Tuning an antibody Fv against a DUF4274 domain protein

The antibody covered a surface made largely of loops, rich in acidic side chains and bordered by a hydrophobic patch of leucine, proline and valine. This surface belonged to a DUF4274 domain-containing protein from Erysipelotrichaceae.

Target sequence: MTYEDMQKQIDQYNWDDVFEFVKNLLNEPLCDLALAIKIFYLGDGYGFLINGNSCQNAWNTLMQKLYQDILAGKYKNNHPYEIPLTKVQVYKMKKMNIPPVFYEGYEGD

Starting antibody: VH: EVKLVESGGGLVAPGGSLKLSCAASGFPVRFYGMSWVRQTPEKRLEWVAYISLLVETAYYPDTVKGRFTISRDNAKNTLYLQMSSLKSEDTAIYYCIRRSYKARYWGQGTTLTVSS VL: DVLMTQTPLSLPVSLGDQASISCRSSQTVVNSDGKTYIEWYLQKPGQSPKLLIYRISNRASGVPDRFSGSGSGTDFTLKISRVEAEDLGVYYCFQKVRGQQTFGGGTKLEIK

Folding the sequences together gives this model.
């Protein structure tokens, strides 16, 4: 599966579905930090970060693991990414001391 | 305030070794791509090392590959450049850079002179 | 490696003139994301270089709109529409492709 194929598949993913496809995609050898961040925000990572994770459901479990895996450096930094957030949302995340990887873009390696 | 301060430059004989440091403040160094770029006495700018954010993946031009190693210590918030097998052409001012998506932050530089 | 050839080496101007600096790469510099990472820097005496332009034509924060970047393929240009005294110094072009980075040789912008 090519990197472009993975991008197309996640763009078309129905987030009302079970998360097995997303979990498998996140474990693909070619899944890098840019794709992981894209998946995080497509799955409402902003809501996850701002509202906390007090609920225990499949979505919250996925997002918590993805959050921790990003911070642990599981994903390589091959591709650039931009953060799909407004200036107000970014300001709020900074005030909450959210790690910069979630609100700063990256130009790739 | 983002600030980068290089140190550890000096005079070294050919074949010698030296380790440069870059103390970072105002941001956690592990969340940003970091570079070393040098400026020769002829005022040419030459990239010599880059380290990715979060992970230890590093890149080098062929001119220094095998002789230079970029690393960071996240607990000390410090970037390093370990140099060995130094040559006269390695004489330069060495700058530490944070590469942000739309911005570049450069230190003031530290000078290495390789001379017999 | 990609070579970056910058011309002219020295560019004498009068204040208020338009200035144009050229940069040519030895090969096409398109990154894996389909974007071209051409940057322009200004270094004033006694200072570190400062970013002016990123990704060919985007001005960095705080850079006046009299600076513009353009180009495609292997040919890239920085223009200054009305040179001011604060614009004097050495200009460098830069490229990044496939994990490698290269600077041009520099152009000194100076008063006639």

Positions are numbered sequentially along each chain, not by an antibody numbering scheme. Each step was compared with the parent sequence, the best design up to that point. All structures were modeled, so every binding effect is a prediction, not a measurement.

Step 1 changed light-chain E to K at position 39 and K to R at position 96, and the predicted binding outlook was negative. K39 replaced a like-charge pairing with a salt bridge to target E107, but R96 lost the salt bridge K96 had made there. That trade may have gained little, and the parent sequence stayed.

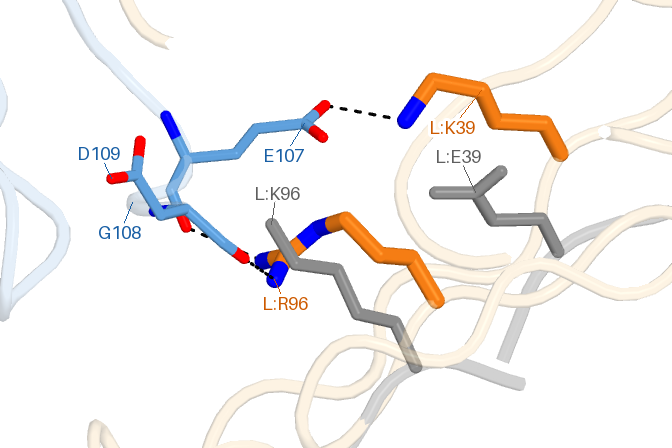
Light-chain E39K and K96R near target E107, G108 and D109, with old side chains gray, new ones orange and target residues blue. These views use one predicted model apiece and draw its polar contacts as dashes; the text counts only contacts that most of the models share.

Step 2 changed heavy-chain G to F at position 33 and L to V at position 53. The predicted outcome for target engagement was a large loss, with no reliable binding pose. G33 had only grazed target Y106, while L53 had nestled against target L33, N77 and Y106. Crowding at one site or reduced packing at the other could have been responsible.

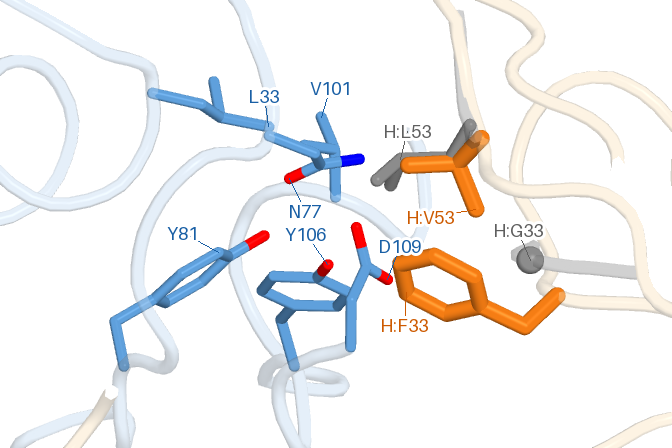
Heavy-chain G33F and L53V near target L33, N77 and Y106.

Step 3, heavy-chain G to E at position 33 with L to F at position 54, was predicted to strongly disfavor complex formation. L54 had brushed the target's hydrophobic patch, but the variant found no dependable placement. Both side chains grew, and the glutamate added negative charge near an acidic surface.

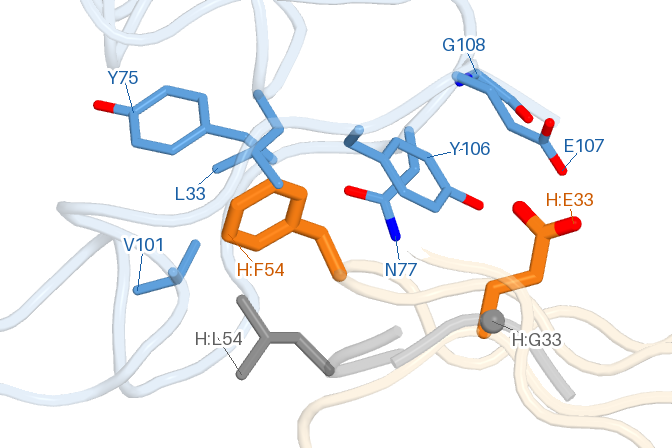
Heavy-chain G33E and L54F, overlaid on the parent pose near target L33, V101 and Y106.

Step 4 changed heavy-chain S to K at position 52 and light-chain K to T at position 96, with a strongly negative predicted outlook. S52 had hydrogen-bonded to target N77 and D109, and K96 had engaged target E107, G108 and D109. Disturbing both polar anchors may explain why no convincing complex emerged.

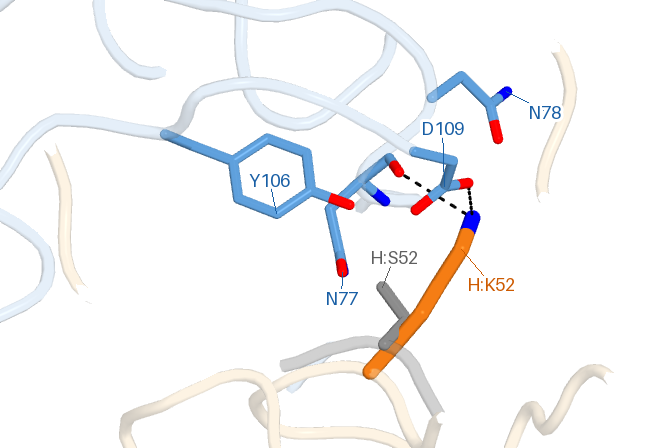
Heavy-chain S52K near target N77 and D109.

Step 5 combined heavy-chain G to R at position 33 and L to V at position 53 with light-chain S to V at position 32. The modeled result was a large loss, again without a trustworthy pose. S32 had only skimmed target N78 and H79. Aromatic, acidic and basic replacements for G33 had now all fared badly, suggesting little room there, although none was tested alone.

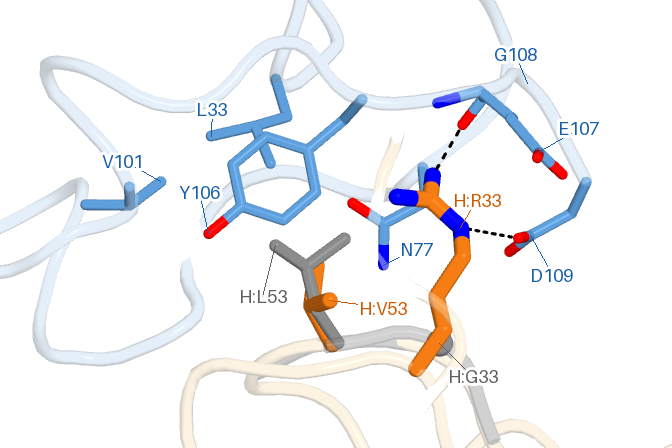
Heavy-chain G33R and L53V near target L33, N77 and Y106.

Step 6, heavy-chain Y to F at position 32 with L to F at position 53, was predicted to disfavor complex formation. F53 preserved the leucine's contacts. F32 still lay against target P100 and E104 but lacked the hydroxyl that had hydrogen-bonded to E104, a plausible source of the decline.

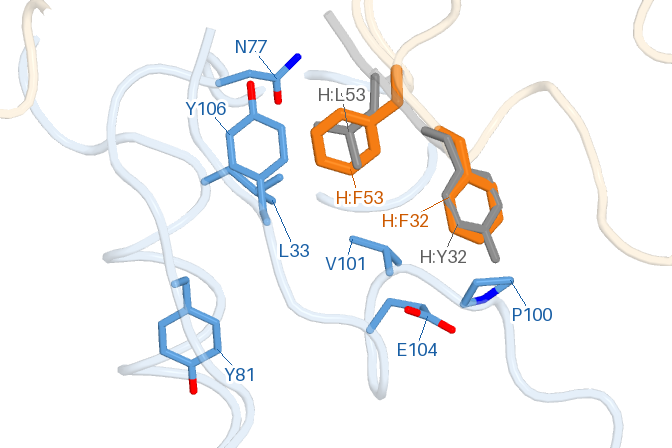
Heavy-chain Y32F and L53F near target P100, E104, L33 and Y106.

Step 7 changed only heavy-chain F to M at position 31, and the computed outlook was strongly negative. The phenylalanine had rested on target L71, P99 and P100, whereas the methionine variant had no reliable pose. A flat ring probably suited these prolines better than a flexible chain.

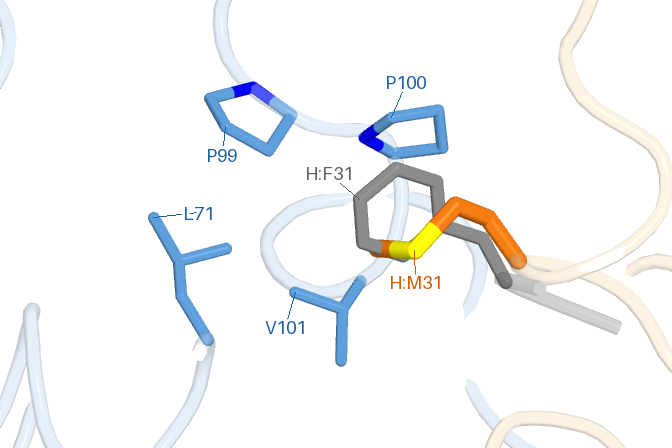
Heavy-chain F31M near target L71, P99 and P100.

Step 8 changed heavy-chain S to Y at position 100 and Y to T at position 101, with essentially no change in predicted engagement. T101 gave up the tyrosine's hydrogen bond to target E82 and its broad packing, while Y100 gained packing and a hydrogen bond at target E104. These CDR-H3 effects may have canceled, and the parent sequence was kept.

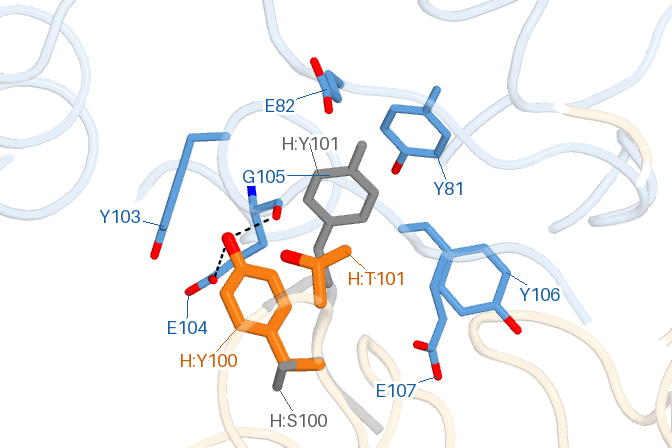
Heavy-chain S100Y and Y101T near target E82, E104 and Y106.

Step 9, heavy-chain R to I at position 30 with L to H at position 53, was expected to disfavor complex formation. H53 kept the leucine's contacts and added a hydrogen bond to target N77. I30, however, lost the arginine's bond to the backbone of target L71 and made no lasting contact, which may have outweighed that gain.

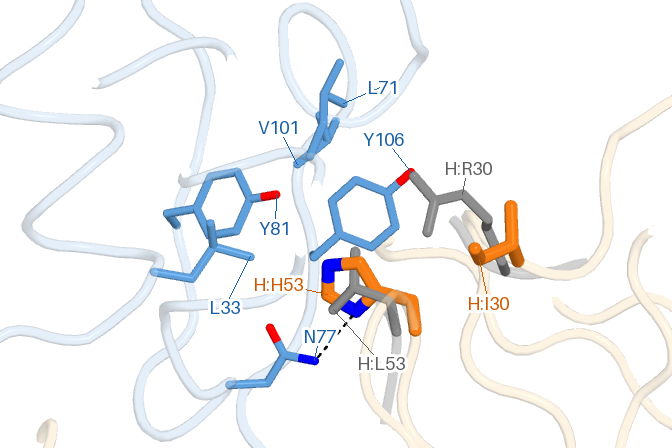
Heavy-chain R30I and L53H near target L71 and N77.

Step 10 changed heavy-chain L to Y at position 53, Y to F at position 59 and Y to R at position 101. The predicted outlook was strongly negative, and no credible pose remained. Two packing residues changed, and position 59 lost the hydroxyl that had bonded to target D109, but their separate effects could not be resolved.

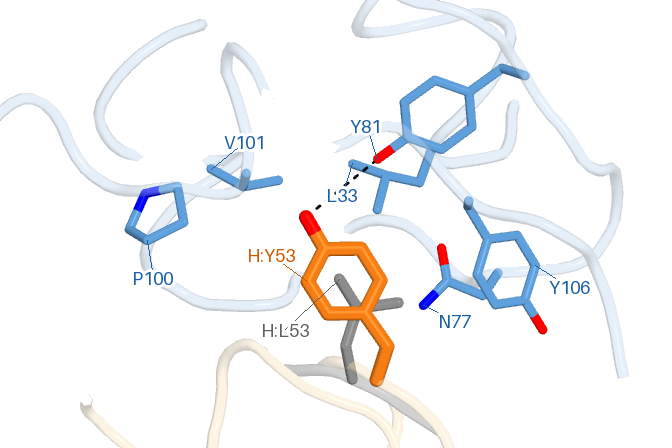
Heavy-chain L53Y near target L33, N77 and Y106.

Step 11, heavy-chain R to E at position 104, produced a large loss in predicted engagement. The arginine had formed a salt bridge with target E107. Reversing its charge presumably turned attraction into repulsion, and the complex could no longer be placed with confidence.

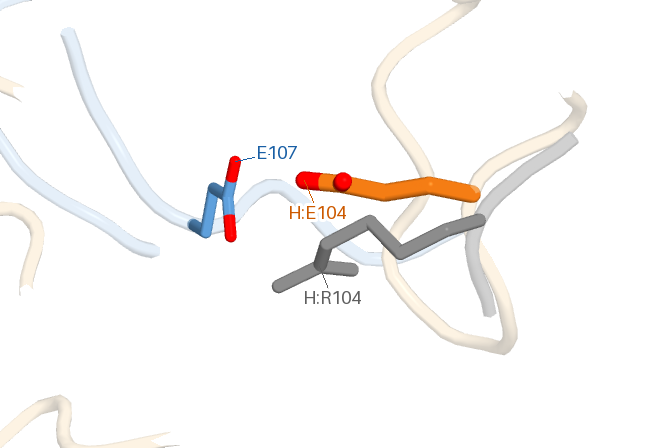
Heavy-chain R104E, overlaid on the parent pose near target E107.

Step 12, heavy-chain Y to I at position 32, was predicted to disfavor complex formation. Isoleucine still touched target E104 but lost the hydrogen bond to it and the packing against target P100. Extra hydrophobic contacts from heavy-chain L53 and L54 apparently did not compensate.

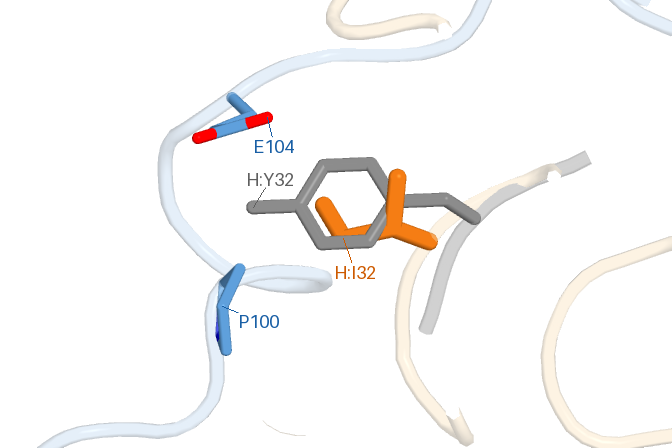
Heavy-chain Y32I near target P100 and E104.

Step 13 changed heavy-chain Y to V at position 32 and R to Q at position 104, with a strongly negative modeled outlook and no dependable pose. Valine could not hydrogen-bond to target E104, and glutamine could not form a salt bridge with target E107. Both positions had already proved sensitive on their own.

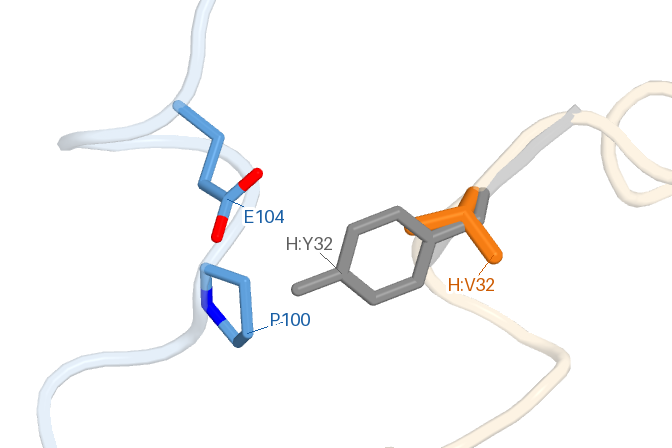
Heavy-chain Y32V, overlaid on the parent pose near target P100 and E104.

Step 14, light-chain S to K at position 32, improved predicted engagement. The serine had grazed target N78 and H79, and the lysine held no persistent contact, so direct contacts did not explain the gain. Longer-range attraction to the acidic target was one possibility. This variant became the parent sequence.

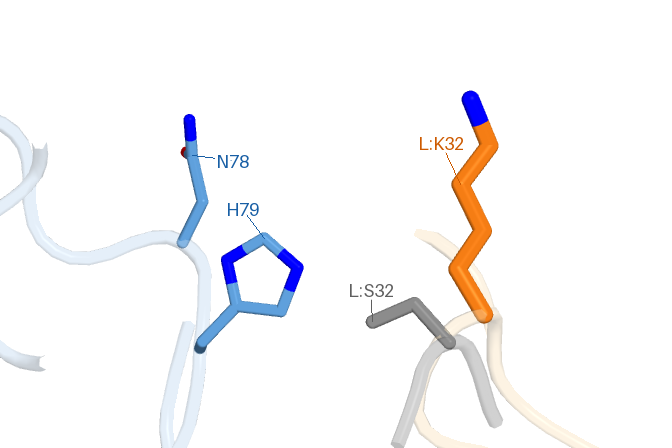
Light-chain S32K near target N78 and H79.

Step 15, heavy-chain Y to K at position 50, was predicted to disfavor complex formation. Lysine kept packing against target D109 and bonded to its backbone, but lost the tyrosine's hydrogen bond to target Y106 and formed no salt bridge. Added positive charge was evidently not enough here, and the mutation was dropped.

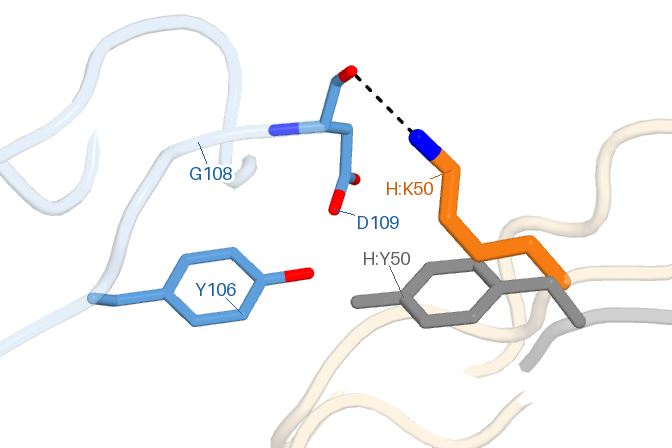
Heavy-chain Y50K near target Y106 and D109.

Step 16 combined heavy-chain Y to W at position 101 with light-chain D to E at position 33 and Y to F at position 37, and the predicted outlook was positive. W101 kept the tyrosine's contacts. The longer E33 reached target H79, while F37 traded a hydrogen bond to the backbone of target E107 for packing against E107 and P80. Fuller coverage around target P80 may have offset the bonds to target N77 and Y106 lost by CDR-H2. All three mutations entered the parent sequence, with none individually credited.

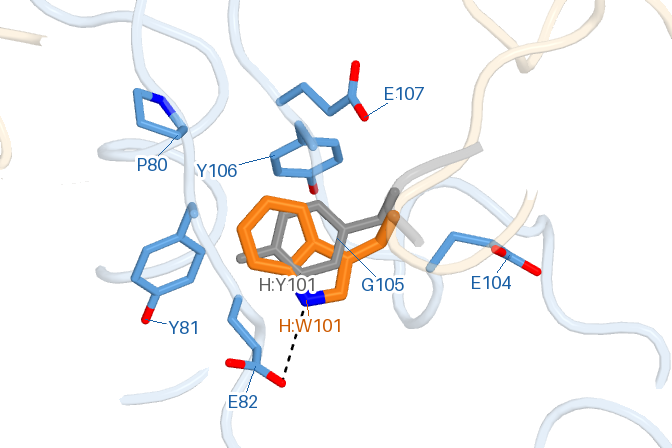
Heavy-chain Y101W near target P80, E82, Y106 and E107.

Step 17 changed heavy-chain F to Y at position 31 and light-chain N to G at position 31, and predicted engagement improved. Y31 stayed on target P99 and P100 but left L71 and V101, while G31 lost the asparagine's faint contact with target P80. Neighboring light-chain K32 now bonded to the backbone of target N78 and lay against H79, as light-chain E33 lost its bond to H79. Glycine may have let CDR-L1 settle differently, though neither mutation was isolated. Both were kept.

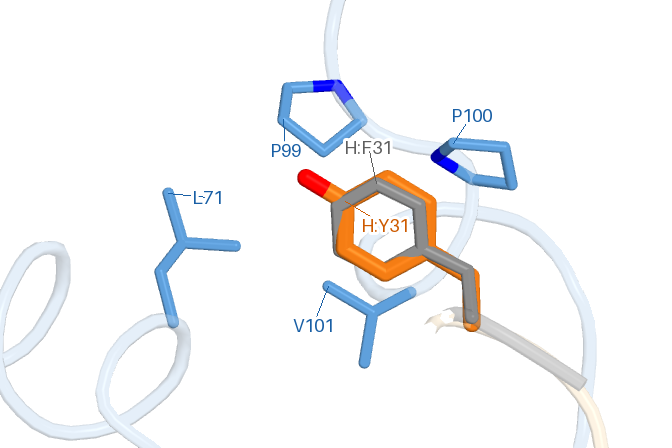
Heavy-chain F31Y near target L71, P99, P100 and V101.

The best design overall carried the mutations from steps 14, 16 and 17. It was predicted to bind far better than the starting antibody, with a confidently modeled interface.

Final antibody: VH: EVKLVESGGGLVAPGGSLKLSCAASGFPVRYYGMSWVRQTPEKRLEWVAYISLLVETAYYPDTVKGRFTISRDNAKNTLYLQMSSLKSEDTAIYYCIRRSWKARYWGQGTTLTVSS VL: DVLMTQTPLSLPVSLGDQASISCRSSQTVVGKEGKTFIEWYLQKPGQSPKLLIYRISNRASGVPDRFSGSGSGTDFTLKISRVEAEDLGVYYCFQKVRGQQTFGGGTKLEIK

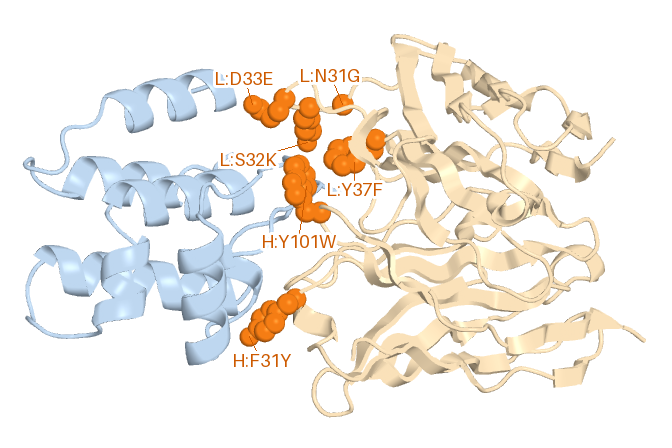
The final complex, with the target pale blue, the antibody pale orange and the changed side chains as orange spheres.

For this target, the predictions favored positive charges around its E107, supplied by heavy-chain R99 and R104 and light-chain K96, and hydroxyl groups toward its D109, from heavy-chain Y50, S52 and Y59. Target P99 and P100 suited an aromatic ring at heavy-chain position 31, and target E104 suited tyrosine at position 32. The best model also set heavy-chain W101 and light-chain F37 against target P80 and E107, with light-chain K32 and E33 beside target H79, and retained heavy-chain R30 and L53.

The predictions argued against removing the charge of heavy-chain R104, putting nonaromatic residues at heavy-chain positions 31 or 32, or replacing heavy-chain Y50 with lysine. More tentatively, since those mutations came in combinations, they favored leaving heavy-chain G33 small and light-chain K96 unchanged.